The target is the CSON014215 protein from Culicoides sonorensis.

Target sequence: MFLNKEARAEIVGPTVKYLTPGSTLKLICRVLQSTEKTAYIFWYHNNRMINYDMDRGINVSTEADFHNSELTILHANKEHSGNYTCVPQNSQPASTIVHIFKEVIFSESIQLLSKQVIAENVK

Starting nanobody, numbered sequentially along the chain like the target: QVQLQESGGGLEQPGGSLRLSCATSGVLSSLDVMGWYRQAPGKQRELVATFPFGGRPEYADFVEGRFTISRDNAKNTVYLQMNGLRPEDTAVYYCHAVRADRYPPTVYEYWGQGTQVTVSS

In silico complex, binder last:
């Protein structure tokens, strides 16, 4: 088989994703403009295959029509940050970057400052 | 390099059964995907069934529950059980294997020479 120039993968959503630790990471790969049924969809994290990493909490579920594959990581942590690439058969791959880090809650900081000002004024 | 040898093709009546075998030269569990394709005269090769390692088998729509792909890791052999054969199933059936390096990414595909299945009308 040879590569179909028009067939390509797409990872749903933005090309950069942000999560807090403990969140569920879910990535959906769709195969677009394919003229033939694909036999596989491989997932890579930082160029290392993760299709078989269920024992590390990484679940890959590919639909029967081979046009969709879902990657799920429950309780994602900083080690799950990095580049994720979806590689379907005979199709151009797609990638997204995932950043997992503690959210800086600016609005909570503002709320704390407001409460301090209110308490001082009540005097 | 992985070598694939199909066997089990032949002539059958409509409604009959055949079991195709594909012997692999390497350890079957080291292959990421095994599968079967078919090609009828004047037609493009089409996927029949695929069996990802660690996943479930998947089938083309035209199979309609009639075929079953399976594997025997101890014998390094993949099978296609074909039931309810129809004249439109007449084709050369090819065993297909995929090996994907874990790091860095490289995908290798391998094909057998094919086995003829003929279903009389």
């Amino acid at each position: 088989m040879f590569l179909n120039k028009e067939a390509r993968a797409e990872i749903v959503g933005p090309t950069v994703k942000y999560l807090t630790p403990g969140s569920t990471l879910k990535l959906i790969c769709r195969v677009l403009q394919s003229t033939e049924k694909t036999a596989y969809i491989f997932w890579y994290h930082n160029n290392r295959m993760i299709n078989y990493d269920m024992d590390r909490g990484i679940n890959v579920s590919t639909e029967a029509d081979f046009h969709n594959s879902e990657l799920t990581i429950l309780h994602a942590n900083k080690e799950h940050s990095g580049n994720y690439t979806c590689v379907p058969q005979n199709s151009q791959p797609a990638s997204t970057i995932v950043h997992i880090f503690k959210e800086v809650i600016f609005s909570e900081s503002i709320q704390l400052l407001s409460k301090q000002v209110i308490a001082e004024n009540v005097k | 390099q992985v070598q694939l040898q199909e066997s089990g093709g032949g002539l059958e009546q409509p409604g009959g059964s055949l079991r195709l075998s594909c012997a692999t030269s390497g350890v079957l569990s080291s292959l990421d995907v095994m599968g079967w394709y078919r090609q009828a005269p004047g037609k493009q090769r089409e996927l029949v069934a695929t069996f990802p390692f660690g996943g479930r088998p998947e089938y083309a729509d035209f199979v309609e529950g009639r075929f079953t792909i399976s594997r025997d890791n101890a014998k390094n052999t993949v099978y296609l059980q074909m039931n309810g054969l129809r004249p439109e199933d007449t084709a050369v059936y090819y065993c297909h294997a995929v090996r994907a390096d874990r790091y860095p990414p490289t995908v290798y595909e391998y094909w057998g020479q094919g086995t003829q299945v003929t279903v009389s009308s």

Every structure and outcome here comes from computation, not from an experiment.

True or false: changing the binder's Phe53 to Leu and Tyr103 to Asn costs predicted binding. True, and by a lot. In the starting design, our parent, Phe53 in CDR2 grazes target Tyr52, while Tyr103 in CDR3 rests against target Asn47 and Arg48. The variant cannot be placed reliably, and neither replacement can be singled out.

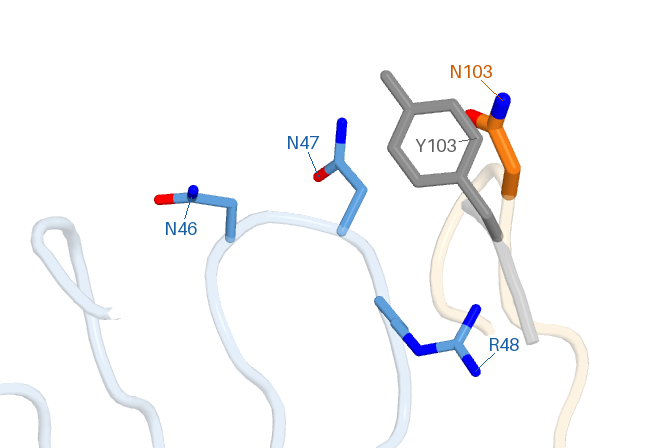
Tyr103 to Asn, with the old side chain gray, the new one orange, and target Asn46, Asn47 and Arg48 blue. The close-ups each come from a single predicted structure, whose polar contacts are dashed; the discussion ignores those that don't recur across predictions.

With Thr50 to Val, Phe53 to Trp, Glu58 to Gly and Tyr103 to Phe, is predicted binding weaker or stronger? Much weaker. In the parent's CDR2, Thr50 hydrogen-bonds to the backbone of target Ala39, and Glu58 lies against target Ala64 and Phe66. Val has no hydroxyl and Gly no side chain, but with both aromatics also changed and no dependable complex, the cause stays open.

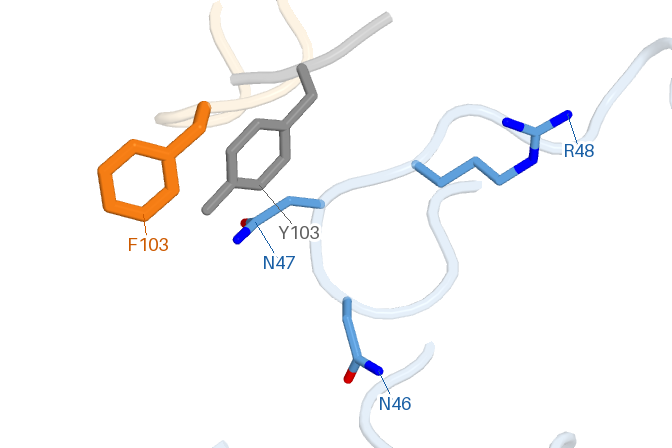
Tyr103 to Phe, near target Asn46, Asn47 and Arg48.

Is Val98 to Ala predicted to be better, worse or the same? Far worse. This CDR3 valine sits against target Tyr40 and Phe42. Ala may leave that aromatic surface underfilled in this parent, though the variant's position is too uncertain to tell.

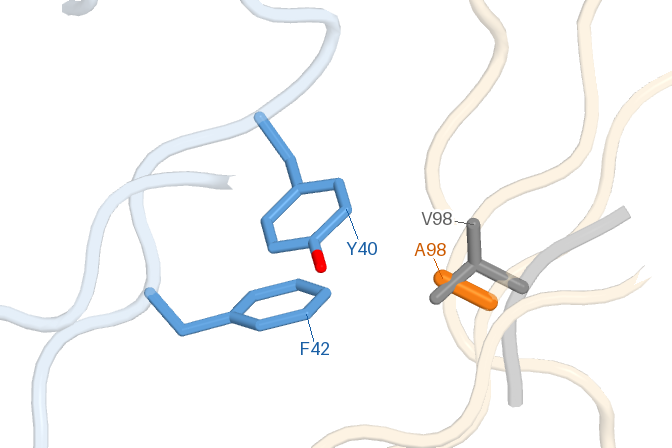
Val98 to Ala, beside target Tyr40 and Phe42.

True or false: Tyr103 to Leu lowers predicted binding. True, sharply, and no trustworthy arrangement emerges. The replacement comes alone, which suggests that in this parent Leu cannot stand in for the broad ring lying along target Asn47 and Arg48.

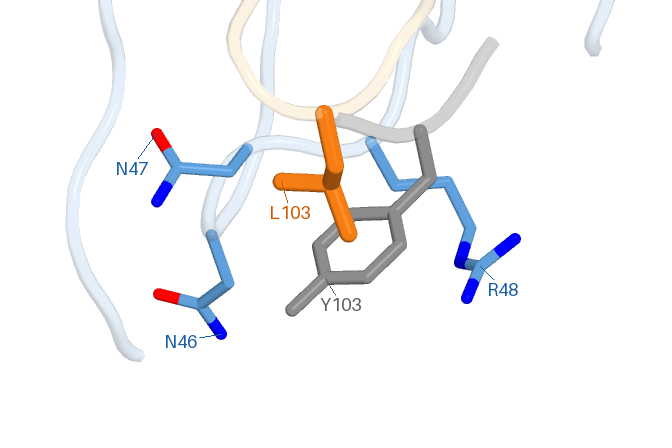
Tyr103 to Leu, laid onto the parent's pose, with target Asn46, Asn47 and Arg48.

Would Phe53 to Pro, Glu58 to Arg, Tyr103 to Asp and Thr106 to Val weaken or strengthen predicted binding? They weaken it. Pro53 meets target Phe42, Asn51 and Tyr52, and Arg58 hydrogen-bonds to the backbone of target Thr62. But Asp103 makes no lasting contact, and neither does CDR3 position 106, before or after.

The binder's Arg102 also loses its backbone bond to target Met49 and its contact with Tyr52, ending up near the like-charged target Arg48. Those CDR3 losses may outweigh the CDR2 gains.

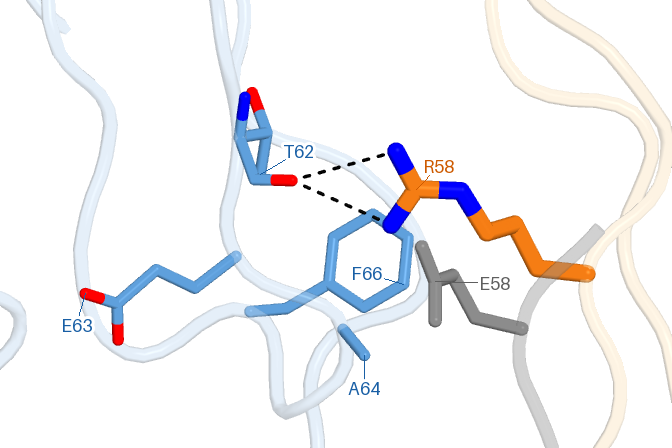
Glu58 to Arg, with target Thr62, Glu63, Ala64 and Phe66.

How does Glu109 to Phe compare with the parent: better, worse or level? Far worse, by prediction. Glu109 in CDR3 hydrogen-bonds to target Tyr40 and Gln89. A phenyl ring cannot supply those bonds, which plausibly explains why the binder finds no settled position.

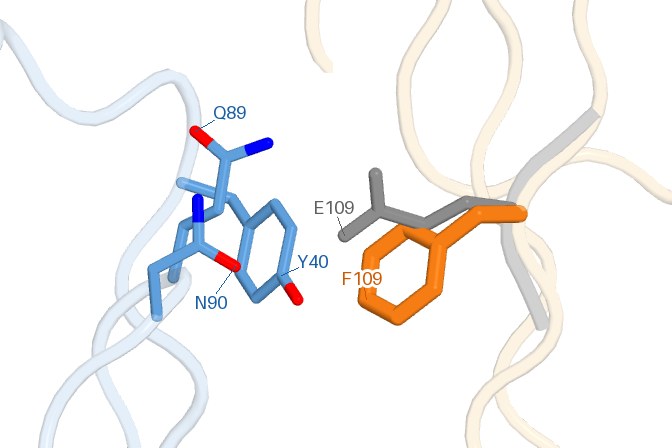
Glu109 to Phe, laid onto the parent's pose, with target Tyr40, Gln89 and Asn90.

True or false: Pro105 to Lys sacrifices predicted binding. True, and the loss is large. This CDR3 proline nestles against target Tyr44 and Asn47. Flexible, charged Lys may give up both that fit and the loop's stiffness, but there is no reliable structure to check.

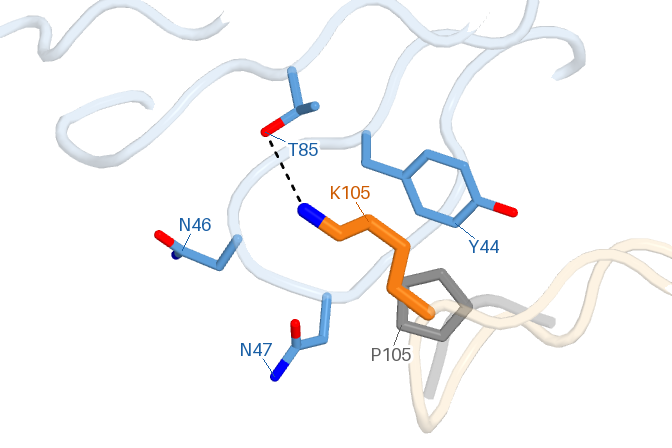
Pro105 to Lys, among target Tyr44, Asn46, Asn47 and Thr85.

Is a binder with Asp32 to Arg and His96 to Thr expected to hold more weakly or more strongly? Far more weakly, with no clear placement. Asp32 in CDR1 touches target Phe42 and hydrogen-bonds to target Tyr52, while His96 in CDR3 only brushes target Ala39 and Gln89. The longer, oppositely charged Arg is a natural suspect, but it is not tested alone.

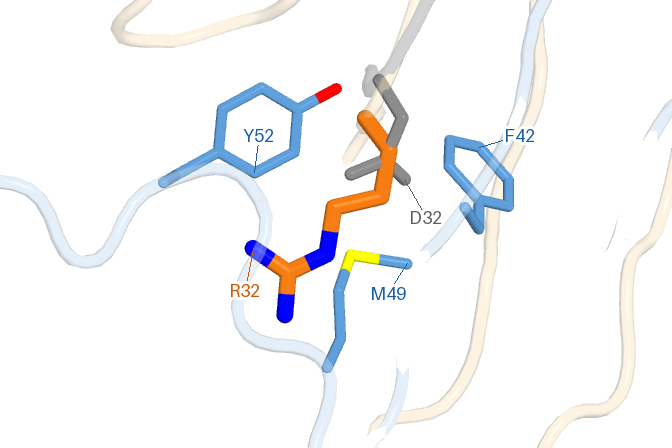
Asp32 to Arg, near target Phe42, Met49 and Tyr52.

What about Tyr59 to Asn, Val98 to Lys, Arg102 to Asn and Tyr103 to Arg: better, worse or the same? The prediction is far worse. Tyr59 in CDR2 only skims target Lys37, but the others alter CDR3 residues touching target Tyr40, Phe42, Asn47, Arg48, Met49 and Tyr52. With no credible complex, the blame cannot be divided.

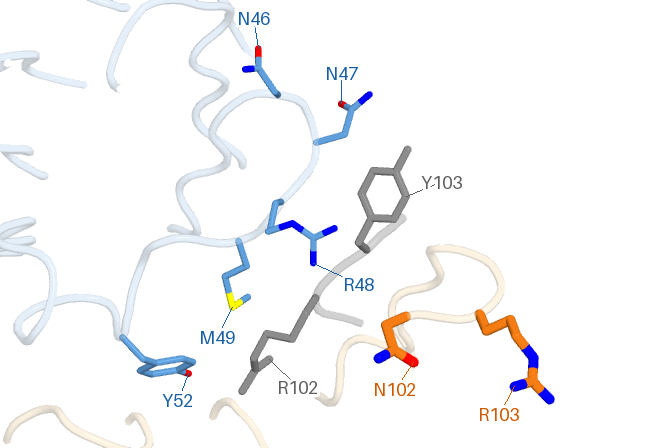
Arg102 to Asn and Tyr103 to Arg, laid onto the parent's pose, with target Asn46, Asn47, Arg48, Met49 and Tyr52.

True or false: Pro104 to Thr costs predicted binding. False; it gains, and the variant becomes the parent. Pro104 in CDR3 hardly reaches target Asn47, whereas Thr104 hydrogen-bonds through its backbone to target Tyr44, as the binder's Asp101 now does too.

Proline lacks a backbone NH and restricts the chain, so removing it probably lets the loop resettle. The gain comes even though the binder's Tyr103 leaves target Asn47 and Arg48, and Pro105 leaves Asn47.

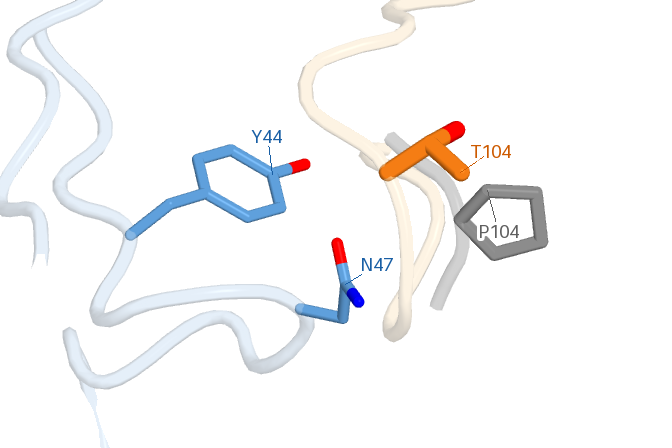
Pro104 to Thr, with target Tyr44 and Asn47.

Do Phe53 to Arg, Glu58 to Arg, Val98 to Ala and Thr106 to Val make predicted binding weaker or stronger? Stronger, and all four carry forward. Arg58 keeps the contacts with target Ala64 and Phe66 and adds bonds to the backbone of target Thr62 and Glu63, a job that suits its long, hydrogen-donating side chain. Arg53 stays against target Tyr52, and position 106 still just grazes target Tyr44.

Ala98 keeps target Tyr40 but loses Phe42, which the binder's Val33 picks up, while Thr50 gains contact with target Ala39. No replacement earns sole credit, but Ala98, so costly earlier, is tolerated in this setting.

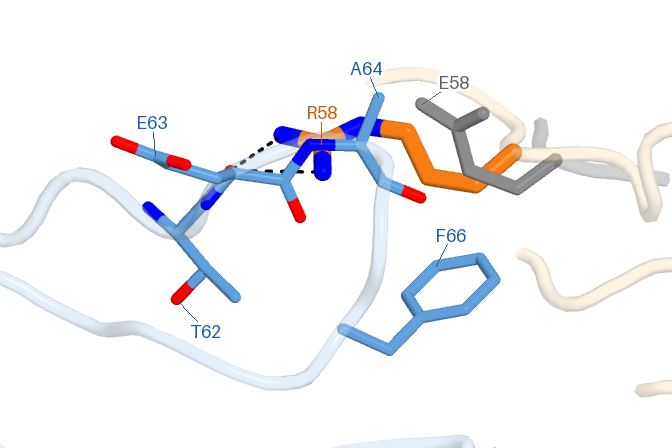
Glu58 to Arg, with target Thr62, Glu63, Ala64 and Phe66.

Are Arg53 to Thr and Arg102 to Tyr predicted to help, hurt or change nothing? They hurt badly. Thr53 trades side-on contact with target Tyr52 for a bond from its backbone, and the binder's Asp32 loses its own bond to that tyrosine. Tyr102 gives up both the backbone pairing and the contact with target Met49, merely brushing target Asn47 and Arg48. Either disruption could matter.

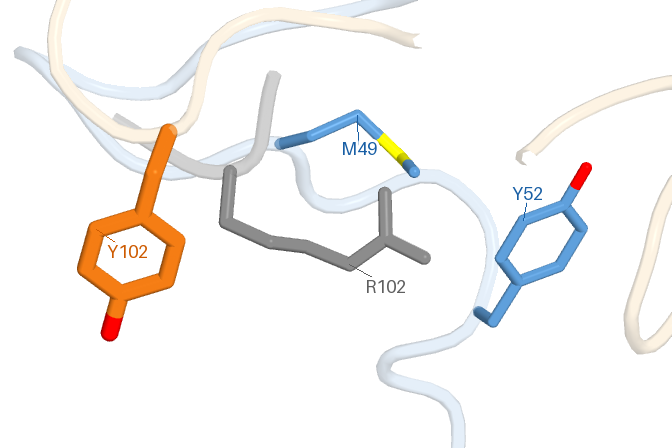
Arg102 to Tyr, with target Met49 and Tyr52.

True or false: Asp101 to Glu reduces predicted binding. False; it stays about level, and the parent keeps Asp. The bond to target Tyr44 uses the binder's backbone, so a longer side chain can preserve it. Elsewhere, Tyr103 regains target Arg48 and Thr104 pairs with the backbone of target Asn47, while Val33 loses target Phe42.

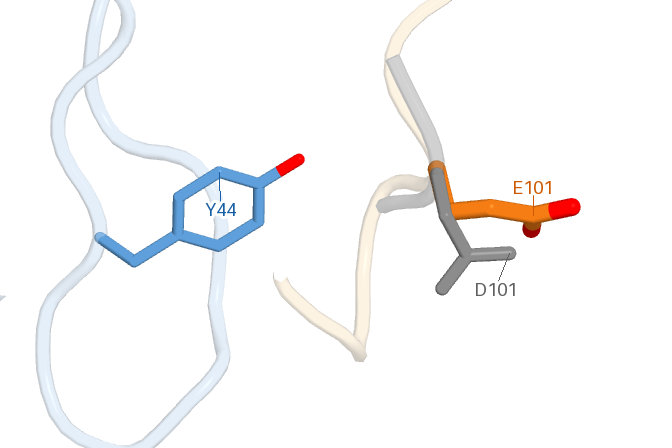
Asp101 to Glu, beside target Tyr44.

With Gly55 to Arg and Glu109 to Gln, is the modelled binding weaker or stronger? Stronger, and both join the parent. Gly55 in CDR2 has no regular partner, but Arg55 reaches the backbone of target Val60. Gln109 keeps the bonds to target Tyr40 and Gln89 and adds one to target Asn90, perhaps because an amide can donate as well as accept.

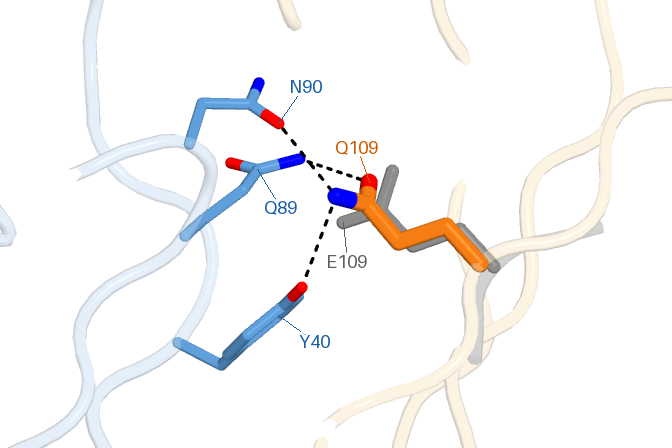
Glu109 to Gln, with target Tyr40, Gln89 and Asn90.

Is Arg55 to Ser better, worse or the same? About the same, in prediction, so Arg stays. Ser loses the bond to target Val60, while framework Leu47 gains contact with target Lys37. That bond looks dispensable, which points to Gln109 as the likelier source of the previous gain.

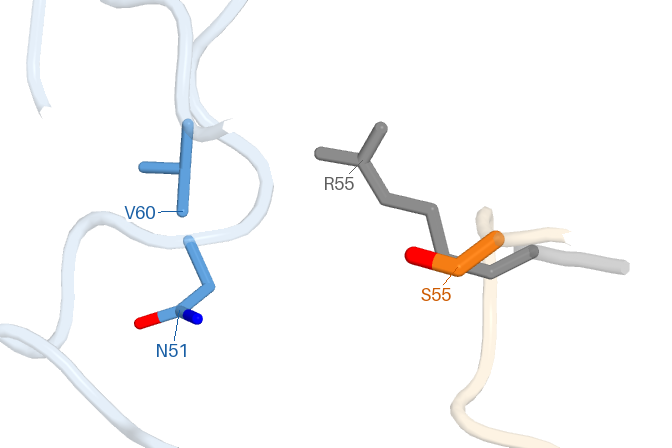
Arg55 to Ser, near target Asn51 and Val60.

The best design carries Arg53, Arg55, Arg58, Ala98, Thr104, Val106 and Gln109. It is predicted to bind far better than the start, with a confidently modelled interface.

Its sequence: QVQLQESGGGLEQPGGSLRLSCATSGVLSSLDVMGWYRQAPGKQRELVATFPRGRRPRYADFVEGRFTISRDNAKNTVYLQMNGLRPEDTAVYYCHAARADRYTPVVYQYWGQGTQVTVSS

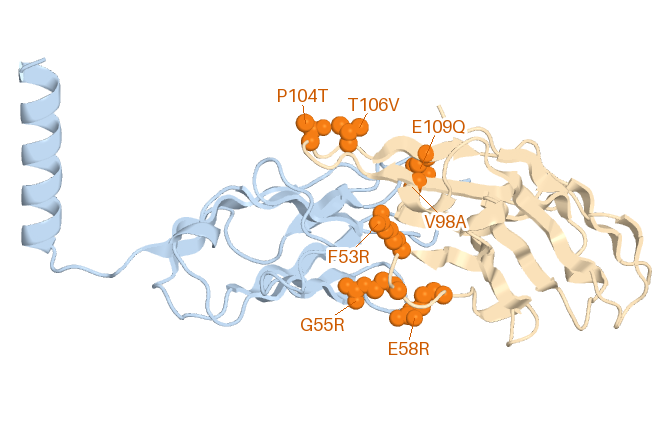
The final complex, with the target pale blue, the binder pale orange and side chains that differ from the start as orange spheres.

The predictions favor covering target Tyr40 and Phe42 with compact nonpolar side chains at binder positions 33, 98, 100 and 107. They favor a CDR3 whose backbone bonds to target Tyr44 and Met49, with Thr rather than Pro at 104, Pro kept at 105, and Asp or Glu at 101. Position 109 suits a polar side chain, probably best Gln, facing target Tyr40, Gln89 and Asn90.

Around that core, the best model keeps Asp32 and Arg53 against target Tyr52, Thr50 at target Ala39, Arg58 against target Phe66, and framework Tyr37 bonded to target Gln89. The predictions argue against Phe at 109, Lys at 105 and combinations that unseat Arg102 from target Met49. Shrinking Val98 or swapping Tyr103 for Leu is costly in the starting design, though Ala98 shows that such verdicts can change with the surrounding sequence.